# Fitting an antibody to a DUF3067 protein

How does one binder satisfy charged side chains, exposed backbone and greasy patches all at once? Charges need partners, backbone needs well-aimed hydrogen bonds, and nonpolar surface needs a matching shape. That is the problem posed by our site on a DUF3067 domain-containing protein from Cyanobacteriota. Every structure and every verdict on binding here comes from computation, with nothing measured.

The target sequence: MTGQELRQMLIDKWGHSYDVQLRRSQGKIFLQVMWKYLEQASFPMTEDEYQAHLDTIANYLHALGGTMQVQTFITQTRDRPRLGKAVSIPLDLGERASEWIL

The starting antibody Fv: VH: EVQLVQSGAEVKKPGSSVKVSCKASGGTFNDYAFSWVRQAPGQGLEWMGVIDPYFGDTNYAQKFQGRVTITADESTSTAYMELSSLRSEDTAVYYCARDRNLLLAFPSWGQGTLVTVSS VL: NFMLTQPHSVSESPGKTVTISCTRSSGSIKFFNAQWYQQRPGSAPTTVIYESTRRASGVPDRFSGSIDSSSNSASLTISGLKTEDEADYYCQSGNIILGYAVFGGGTKLTVL

In silico complex, binder last:
């Protein structure tokens, strides 16, 4: 999955180019879909900066083996990003978790 | 514009503790992670730990585990670092740094706080 | 944990190009990314490059960052070198999965 494909998935699901972040909590990795999006006048990134950021996130998802988990979760969820409440997508690293313990 | 303003310089005795503050302005406080980095005189930068205020989660460098406590107060937009059992080797400038995307990249830095530990 | 190795010092003449290397001892630097910070004497570090290749706001385009996967290294390149570029430069990388960051030992850039 490319950064552009990730962007299109967010648009198809929720109608905007939402900001995304990888976060770590209690040893678990989450892809968070935030409540801010590119199409807002106050969004702090340019379109080029946003696309580069999504490319970086997509590369992390691919390397972590989380691409299908993200696709499935977004397809199935009834949640949407709201002010102060991200959609938090847990990434199950499974057997690959040991590859990242360095 | 993002600003990180730290508390003033401190002089401490060995065995005591120090608590440094870092007040953030600009943006939503819980969108960011806050790291603490120190620099002893004539030495390089040394990462100490991080807090993610959204989850309240912390992680500390092994060297400081058990002596460092990093906290955050969303109501005052302030992150804190407390270092206990101070030794002369802890004499350093302590920086806070902010990571917008939680990728452990620090686009914003505080001005630094000198902590001098002397007997 | 991993280490980041930088040269202790580099020097070059005004107008020339300098490249500072940063080698990551384990884990893919392409995956984990690298950052570059400039520090002048008596001042806080300032960000030059983040996410391996992105310039921080206000940084001139003569500063660039790059990754070489085969050597597992990052590079900071400064073209059109100016005397004001004389500073210490630190690379930094991390492990987002385990939640920690590491700095390189720093490189003193001298502009002669």
């Amino acid at each position: 999955m490319t950064g552009q494909e990730l962007r299109q998935m967010l648009i198809d699901k929720w109608g905007h180019s939402y900001d995304v972040q990888l976060r770590r909590s209690q040893g678990k990795i989450f892809l968070q879909v935030m409540w801010k999006y590119l199409e807002q006048a106050s969004f702090p990134m340019t379109e080029d900066e946003y696309q580069a950021h999504l490319d970086t996130i997509a590369n992390y998802l691919h390397a972590l083996g989380g691409t299908m988990q993200v696709q499935t979760f977004i397809t199935q969820t009834r949640d949407r990003p709201r002010l102060g409440k991200a959609v938090s997508i847990p990434l199950d690293l499974g057997e690959r978790a040991s590859e990242w313990i360095l | 514009e993002v600003q990180l303003v730290q508390s003033g310089a401190e002089v401490k005795k060995p065995g005591s503790s120090v608590k440094v503050s870092c007040k953030a302005s600009g943006g939503t406080f819980n969108d960011y992670a806050f790291s603490w980095v120190r620099q002893a005189p004539g030495q390089g930068l040394e990462w100490m730990g991080v807090i993610d205020p959204y989850f309240g989660d912390t992680n500390y460098a092994q060297k400081f585990q058990g002596r460092v406590t990093i906290t955050a107060d969303e109501s005052t937009s302030t992150a804190y670092m407390e270092l206990s059992s101070l030794r002369s080797e802890d004499t350093a400038v302590y920086y806070c740094a902010r990571d917008r995307n939680l990728l452990l990249a620090f686009p914003s830095w505080g001005q630094g706080t000198l902590v001098t530990v002397s007997s | 944990n991993f280490m980041l190795t930088q040269p202790h010092s580099v020097s070059e003449s005004p107008g020339k190009t300098v490249t500072i290397s940063c080698t990551r001892s384990s884990g893919s630097i392409k995956f984990f990314n690298a950052q570059w910070y400039q520090q002048r004497p008596g001042s806080a570090p300032t960000t030059v490059i983040y996410e391996s290749t992105r310039r921080a706001s206000g940084v001139p385009d003569r500063f660039s960052g790059s990754i070489d996967s085969s050597s597992n290294s990052a590079s900071l390149t400064i073209s059109g070198l100016k005397t004001e570029d004389e500073a210490d430069y630190y690379c930094q990388s991390g492990n987002i999965i385990l939640g920690y960051a590491v700095f390189g030992g720093g490189t003193k850039l001298t502009v002669l």

Binder residues carry HC or LC for the heavy or light chain, and unprefixed residues belong to the target. Numbering runs sequentially along each chain. Each step modifies the working design, the best one so far.

## HC R100→H with LC N95→P/I96→V

Could these swaps boost affinity for the target?

Prediction: No, binding likely falls sharply.

In the starting design, HC R100 forms a salt bridge with D19 and lies against M45, LC N95 hydrogen-bonds to the W100 backbone, and LC I96 touches Y60. The variant cannot be placed reliably. Histidine, shorter and mostly neutral, probably sacrifices the salt bridge, but any of the swaps could contribute.

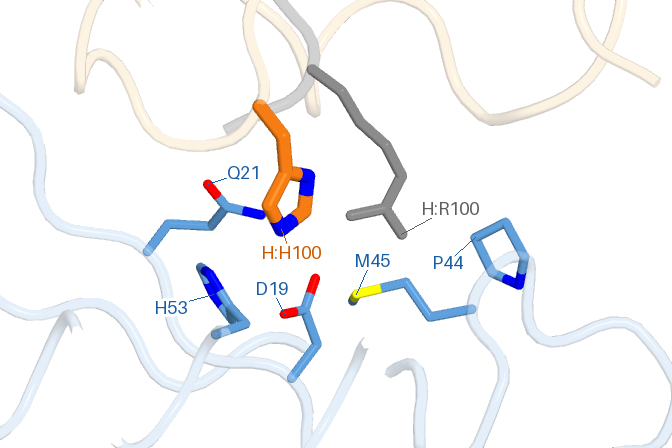
HC R100→H near D19, Q21 and M45, with the old side chain gray, the new one orange and target residues blue. The close-ups each come from a single predicted structure, whose polar contacts are dashed; the text counts only contacts that most of the models share.

## HC Y54→Q

Is glutamine in place of this ring worth it?

Prediction: Not for binding; little change is expected.

Tyrosine rests against R23 and Q32. Glutamine keeps the R23 contact and hydrogen-bonds to Q32, plausibly an even trade. The working design retains tyrosine.

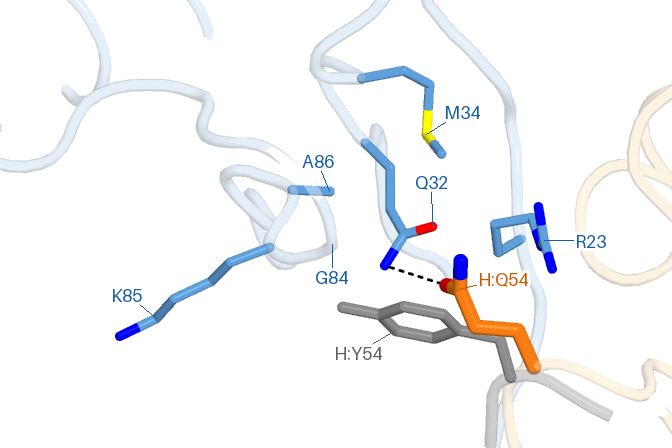
HC Y54→Q beside R23, Q32 and A86.

## HC R100→Q with LC I96→Y/I97→F

Say we build in these three swaps. Gain, loss or no real change?

Prediction: Loss.

HC Q100 gives up the D19 salt bridge and only grazes Q21 and M45. LC Y96 still meets Y60, while LC F97 reaches L93 and I101 but loses a backbone hydrogen bond to R24. The new nonpolar contacts apparently cannot repay the missing polar ones.

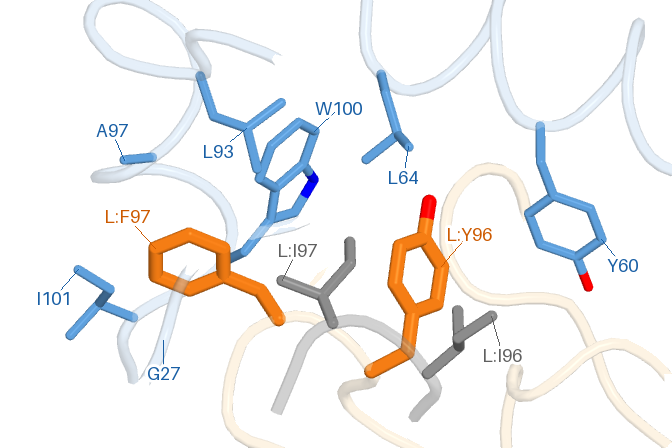
LC I96→Y/I97→F among Y60, L93, W100 and I101.

## HC D31→N/A33→I

Does this variant bind better or worse than the working design?

Prediction: Better, and both swaps carry forward.

HC N31 gives up aspartate's salt bridge to K36, but its backbone now bonds to Q21 as well as R23. HC I33 reaches R23, where alanine makes no steady contact. Nearby, HC T28 gains contact with W35 and HC Y54 bonds to the A86 backbone. Isoleucine may suit arginine's hydrocarbon stem, though neither swap is tested alone.

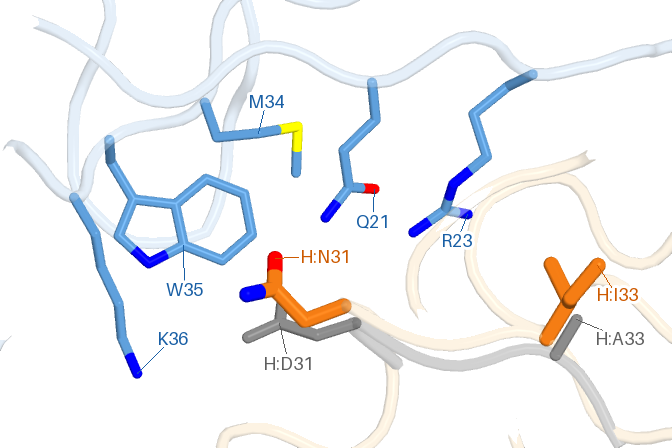
HC D31→N/A33→I near Q21, R23 and K36.

## HC N101→L with LC S26→G/F31→Y

Could this combination strengthen binding?

Prediction: No, it likely weakens it.

HC L101 touches H53 but cannot make asparagine's hydrogen bond to the L22 backbone. LC G26 likewise loses serine's bond to the backbone of target L102. LC Y31 keeps A63 and W100 but lets go of Y60 and L64. Each loss is a plausible cause.

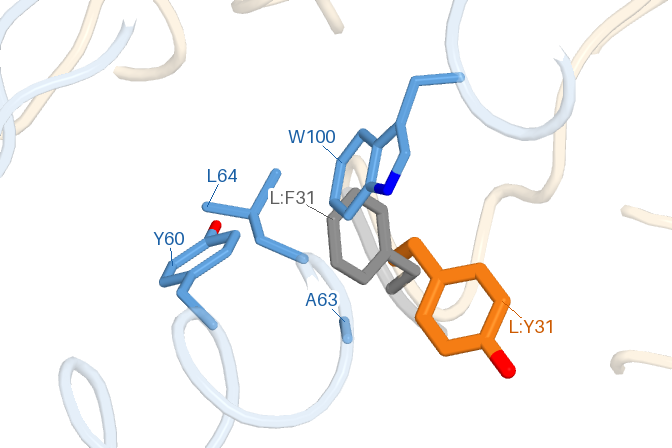
LC F31→Y beside Y60, A63, L64 and W100.

## HC F55→Y/L103→V with LC S26→G

Are these modest changes worth making?

Prediction: Probably not; binding is expected to fall.

HC Y55 hydrogen-bonds to Q32 but loses phenylalanine's contact with F30, and neighboring HC Y54 loses its bond to A86. HC V103 still touches Y60, while LC G26 again forfeits the bond to target L102. The added hydroxyl may unsettle its loop, but we cannot apportion blame.

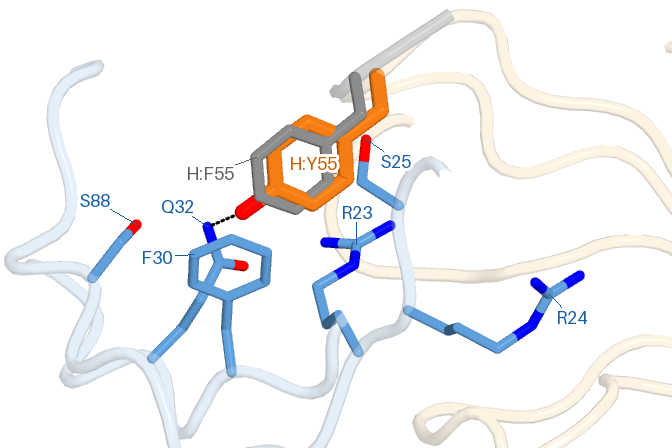
HC F55→Y among R23, S25, F30 and Q32.

## HC D52→N/Y54→R/L102→Y

Suppose we make all three swaps. Does binding rise, fall or hold?

Prediction: A large fall.

In the working design, HC D52 pairs with the charge of R23, HC Y54 contacts Q32, W35 and A86, and HC L102 bonds backbone to backbone with L22. The variant has no trustworthy structure. Removing an acid and adding a base near R23 could well be repulsive.

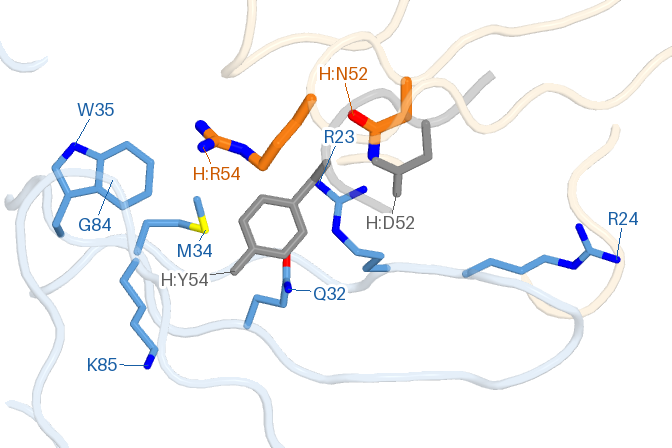
HC D52→N/Y54→R near R23, Q32 and W35.

## HC N30→R/N101→D/L102→I

Would this variant bind better or worse?

Prediction: Better, so all three join the working design.

HC R30 keeps its backbone bond to R23, reaches W35 and hydrogen-bonds to the G84 backbone. HC D101 stays against Q21. HC I102 preserves the backbone pairing with L22 and adds packing against L22 and I29, while HC R100 gains bonds to R23 and H53. Longer reach and a snugger fit may both help, but the credit belongs to the set.

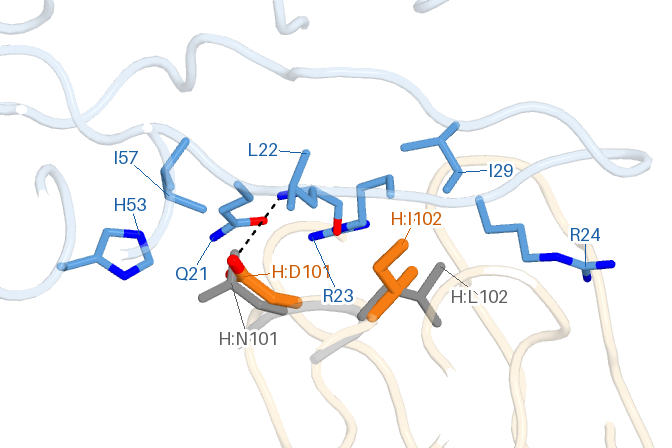
HC N101→D/L102→I along Q21, L22, R23 and I29.

## LC F31→V/N33→G/N95→D

Could these light-chain swaps raise affinity?

Prediction: No, binding likely stays level, and none is kept.

LC V31 retains the backbone bond to Y60 but loses the ring's packing. LC G33 drops a hydrogen bond to Y60, and LC D95 only brushes I101. A level result could mean either harmless swaps or effects that cancel.

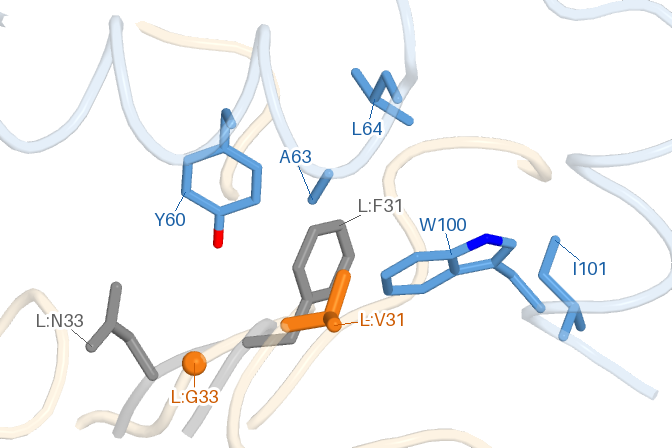
LC F31→V/N33→G near Y60, A63 and I101.

## HC D52→Q/Y54→H/D101→L

Is this trio worth trying?

Prediction: Probably not; a steep drop is expected.

The swaps remove the acid paired with R23, the tyrosine bonded to A86 and the aspartate against Q21. No dependable arrangement emerges, so the new contacts are unknown. As in step 7, the missing salt bridge is one suspect among several.

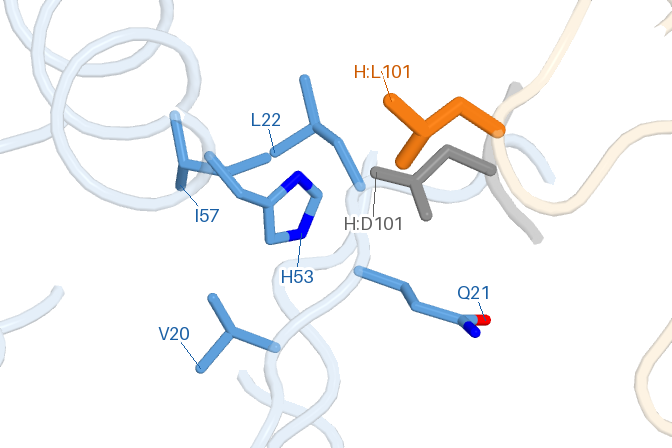
HC D101→L near Q21, L22 and H53.

## LC F31→V

Say we introduce this valine alone. Gain, loss or no real change?

Prediction: No real change, so phenylalanine stays.

The backbone bond to Y60 survives, as it needs no particular side chain. Valine touches W100 in place of the ring's packing against Y60, A63 and I101. LC R54 gains hydrogen bonds to A52 and T56, which may compensate.

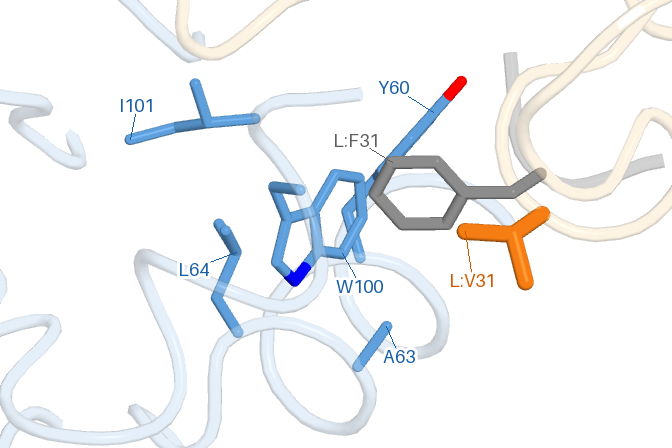
LC F31→V beside Y60, A63, W100 and I101.

## HC R30→M/D52→R with LC F32→M

Does this version hold the target better or worse?

Prediction: Far worse.

Beforehand, HC R30 bonds to G84, HC D52 pairs with R23 and LC F32 touches I101. Afterward, the binder's placement is too uncertain to read. Arginine at HC 52 would confront R23 with a like charge, a plausible penalty, though not an isolated one.

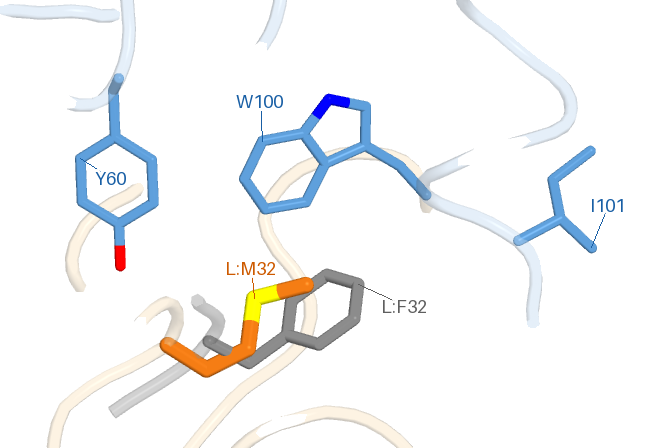
LC F32→M near Y60, W100 and I101.

## HC D57→Y with LC I96→M

Could this pair tighten binding?

Prediction: No, it likely loosens it.

HC D57 hydrogen-bonds to S25 and the Q26 backbone. Tyrosine lies against both but bonds to R24 instead. LC M96 keeps Y60 and adds L64. Broader contact seems a poor substitute for the small acid's hydrogen bonds, although methionine may share the blame.

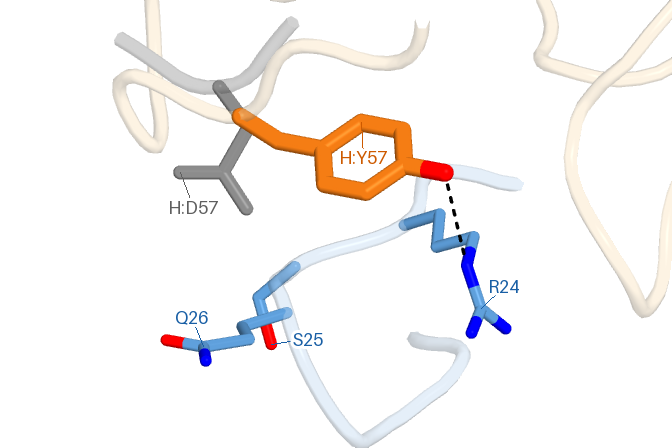
HC D57→Y beside R24, S25 and Q26.

## LC N33→G

Is removing this side chain worth it?

Prediction: Probably, yes. A gain is expected, and glycine carries forward.

Asparagine hydrogen-bonds to Y60, whereas glycine hardly reaches it, so the contacts do not explain the gain. Perhaps glycine relaxes the loop, or the old bond fails to repay the cost of shedding water.

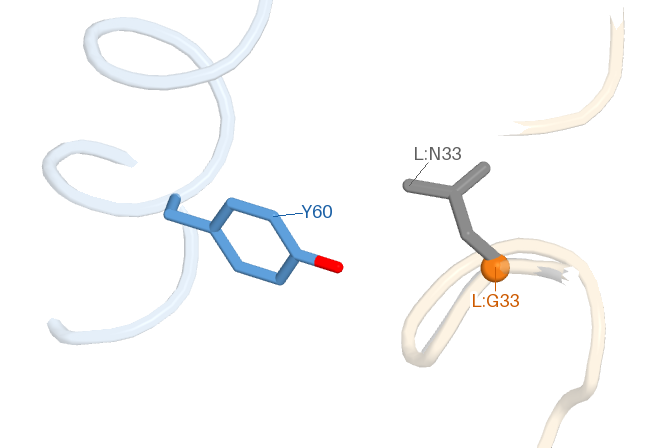
LC N33→G beside Y60.

## LC F31→V alongside LC G33

Say we repeat the valine swap now. Gain, loss or no real change?

Prediction: Loss.

Valine keeps the backbone bond but loses the ring's packing against Y60, A63 and W100, without the new contacts of step 11. The ring seems to matter more once LC 33 is glycine. Opposing effects could therefore explain the level result in step 9.

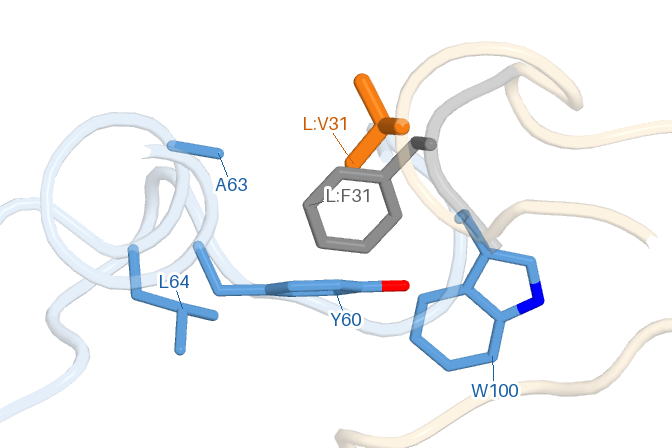
LC F31→V among Y60, A63, L64 and W100.

## HC R100→N with LC F31→I

Would these swaps leave binding better or worse?

Prediction: Worse.

HC N100 keeps the backbone bond to R23 and touches Q21, but loses D19, M45 and H53. LC I31 retains W100 while giving up packing against Y60 and A63. Arginine's charge and reach are probably missed, as may be the ring's breadth.

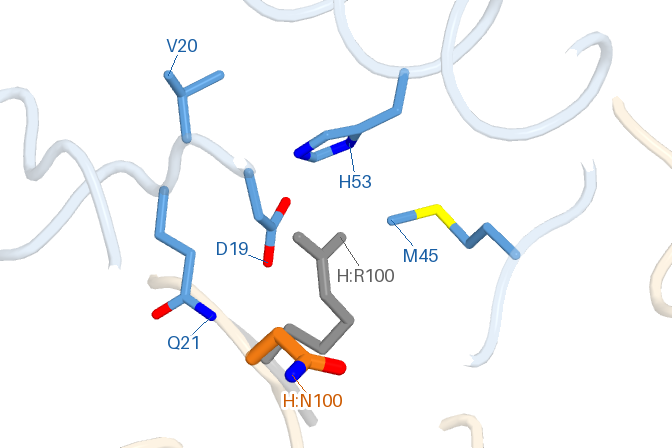
HC R100→N near D19, Q21, M45 and H53.

## HC I33→Y/D57→N with LC G99→Q

Could this set improve affinity?

Prediction: No, it likely reduces binding greatly.

All three new residues hydrogen-bond to R24. Yet HC 57 loses its bonds to S25 and Q26, HC R30 loses packing against W35 and G84, and HC N31 loses a bond to Q21. The added bulk may displace contacts worth more than those it creates.

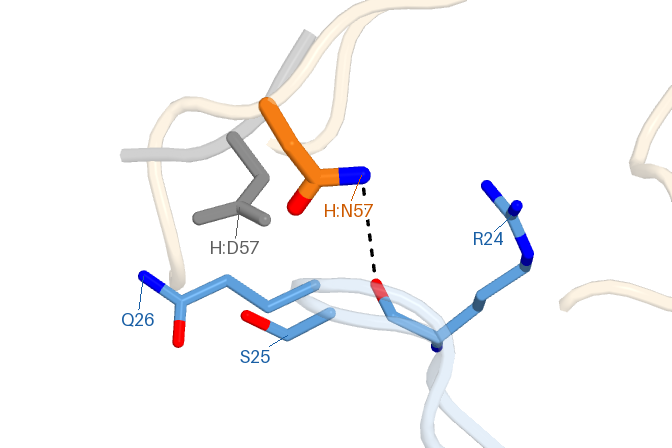
HC D57→N beside R24, S25 and Q26.

## HC D52→E with LC F32→Y

Are two conservative swaps worth making?

Prediction: Probably not; binding is expected to drop.

HC E52 preserves the R23 salt bridge, and LC Y32 bonds to the W100 backbone where phenylalanine makes only glancing contact. However, HC F55 loses R23, HC D57 its bond to S25, and HC D101 its packing against L22. Glutamate's extra length may shift its neighbors, though tyrosine could also contribute.

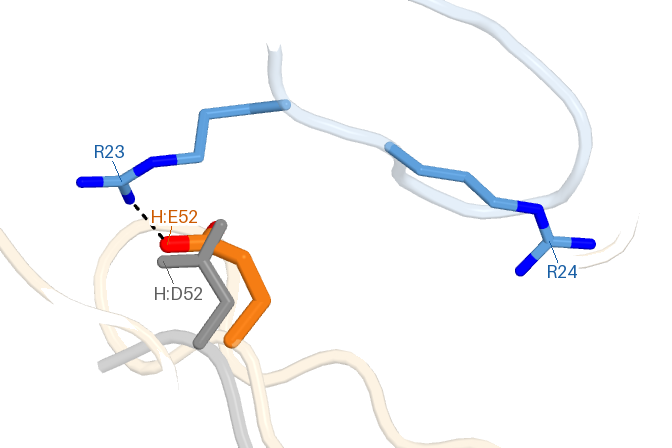
HC D52→E beside R23 and R24.

## What does this target want?

The best design combines HC N30→R/D31→N/A33→I/N101→D/L102→I with LC N33→G. It is predicted to bind far better than the start, with a confidently modelled interface.

Its sequence: VH: EVQLVQSGAEVKKPGSSVKVSCKASGGTFRNYIFSWVRQAPGQGLEWMGVIDPYFGDTNYAQKFQGRVTITADESTSTAYMELSSLRSEDTAVYYCARDRDILLAFPSWGQGTLVTVSS VL: NFMLTQPHSVSESPGKTVTISCTRSSGSIKFFGAQWYQQRPGSAPTTVIYESTRRASGVPDRFSGSIDSSSNSASLTISGLKTEDEADYYCQSGNIILGYAVFGGGTKLTVL

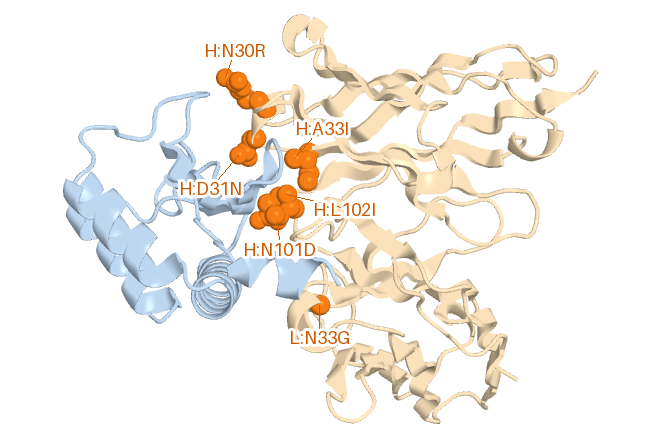
The whole final complex, with the target pale blue, the binder pale orange and side chains that differ from the start as orange spheres.

The predictions favor a heavy chain that grips the target from D19 to Q26. Around R23, they favor a short acid at HC 52 and nonpolar packing from HC I33, HC F55 and HC I102. HC R100 supplies a long, positive partner for D19, and HC D57 a compact hydrogen-bond acceptor for S25 and Q26. Small polar residues at HC 31 and HC 101 meet Q21, while HC R30 and HC Y54 reach W35 and the backbone at G84 and A86. Much of this evidence comes from grouped swaps, so individual contributions remain uncertain.

On the light chain, the predictions favor nonpolar cover for Y60, A63, W100 and I101, supplied by LC F31, LC I96, LC I97 and LC L98. Single swaps support glycine at LC 33 and, alongside it, phenylalanine over valine at LC 31.

What should we avoid? Every variant replacing HC D52, HC D57 or HC R100 is predicted to bind worse, though each carries other swaps too. Nor do the predictions favor adding hydrogen bonds or bulk at the expense of contacts that already fit.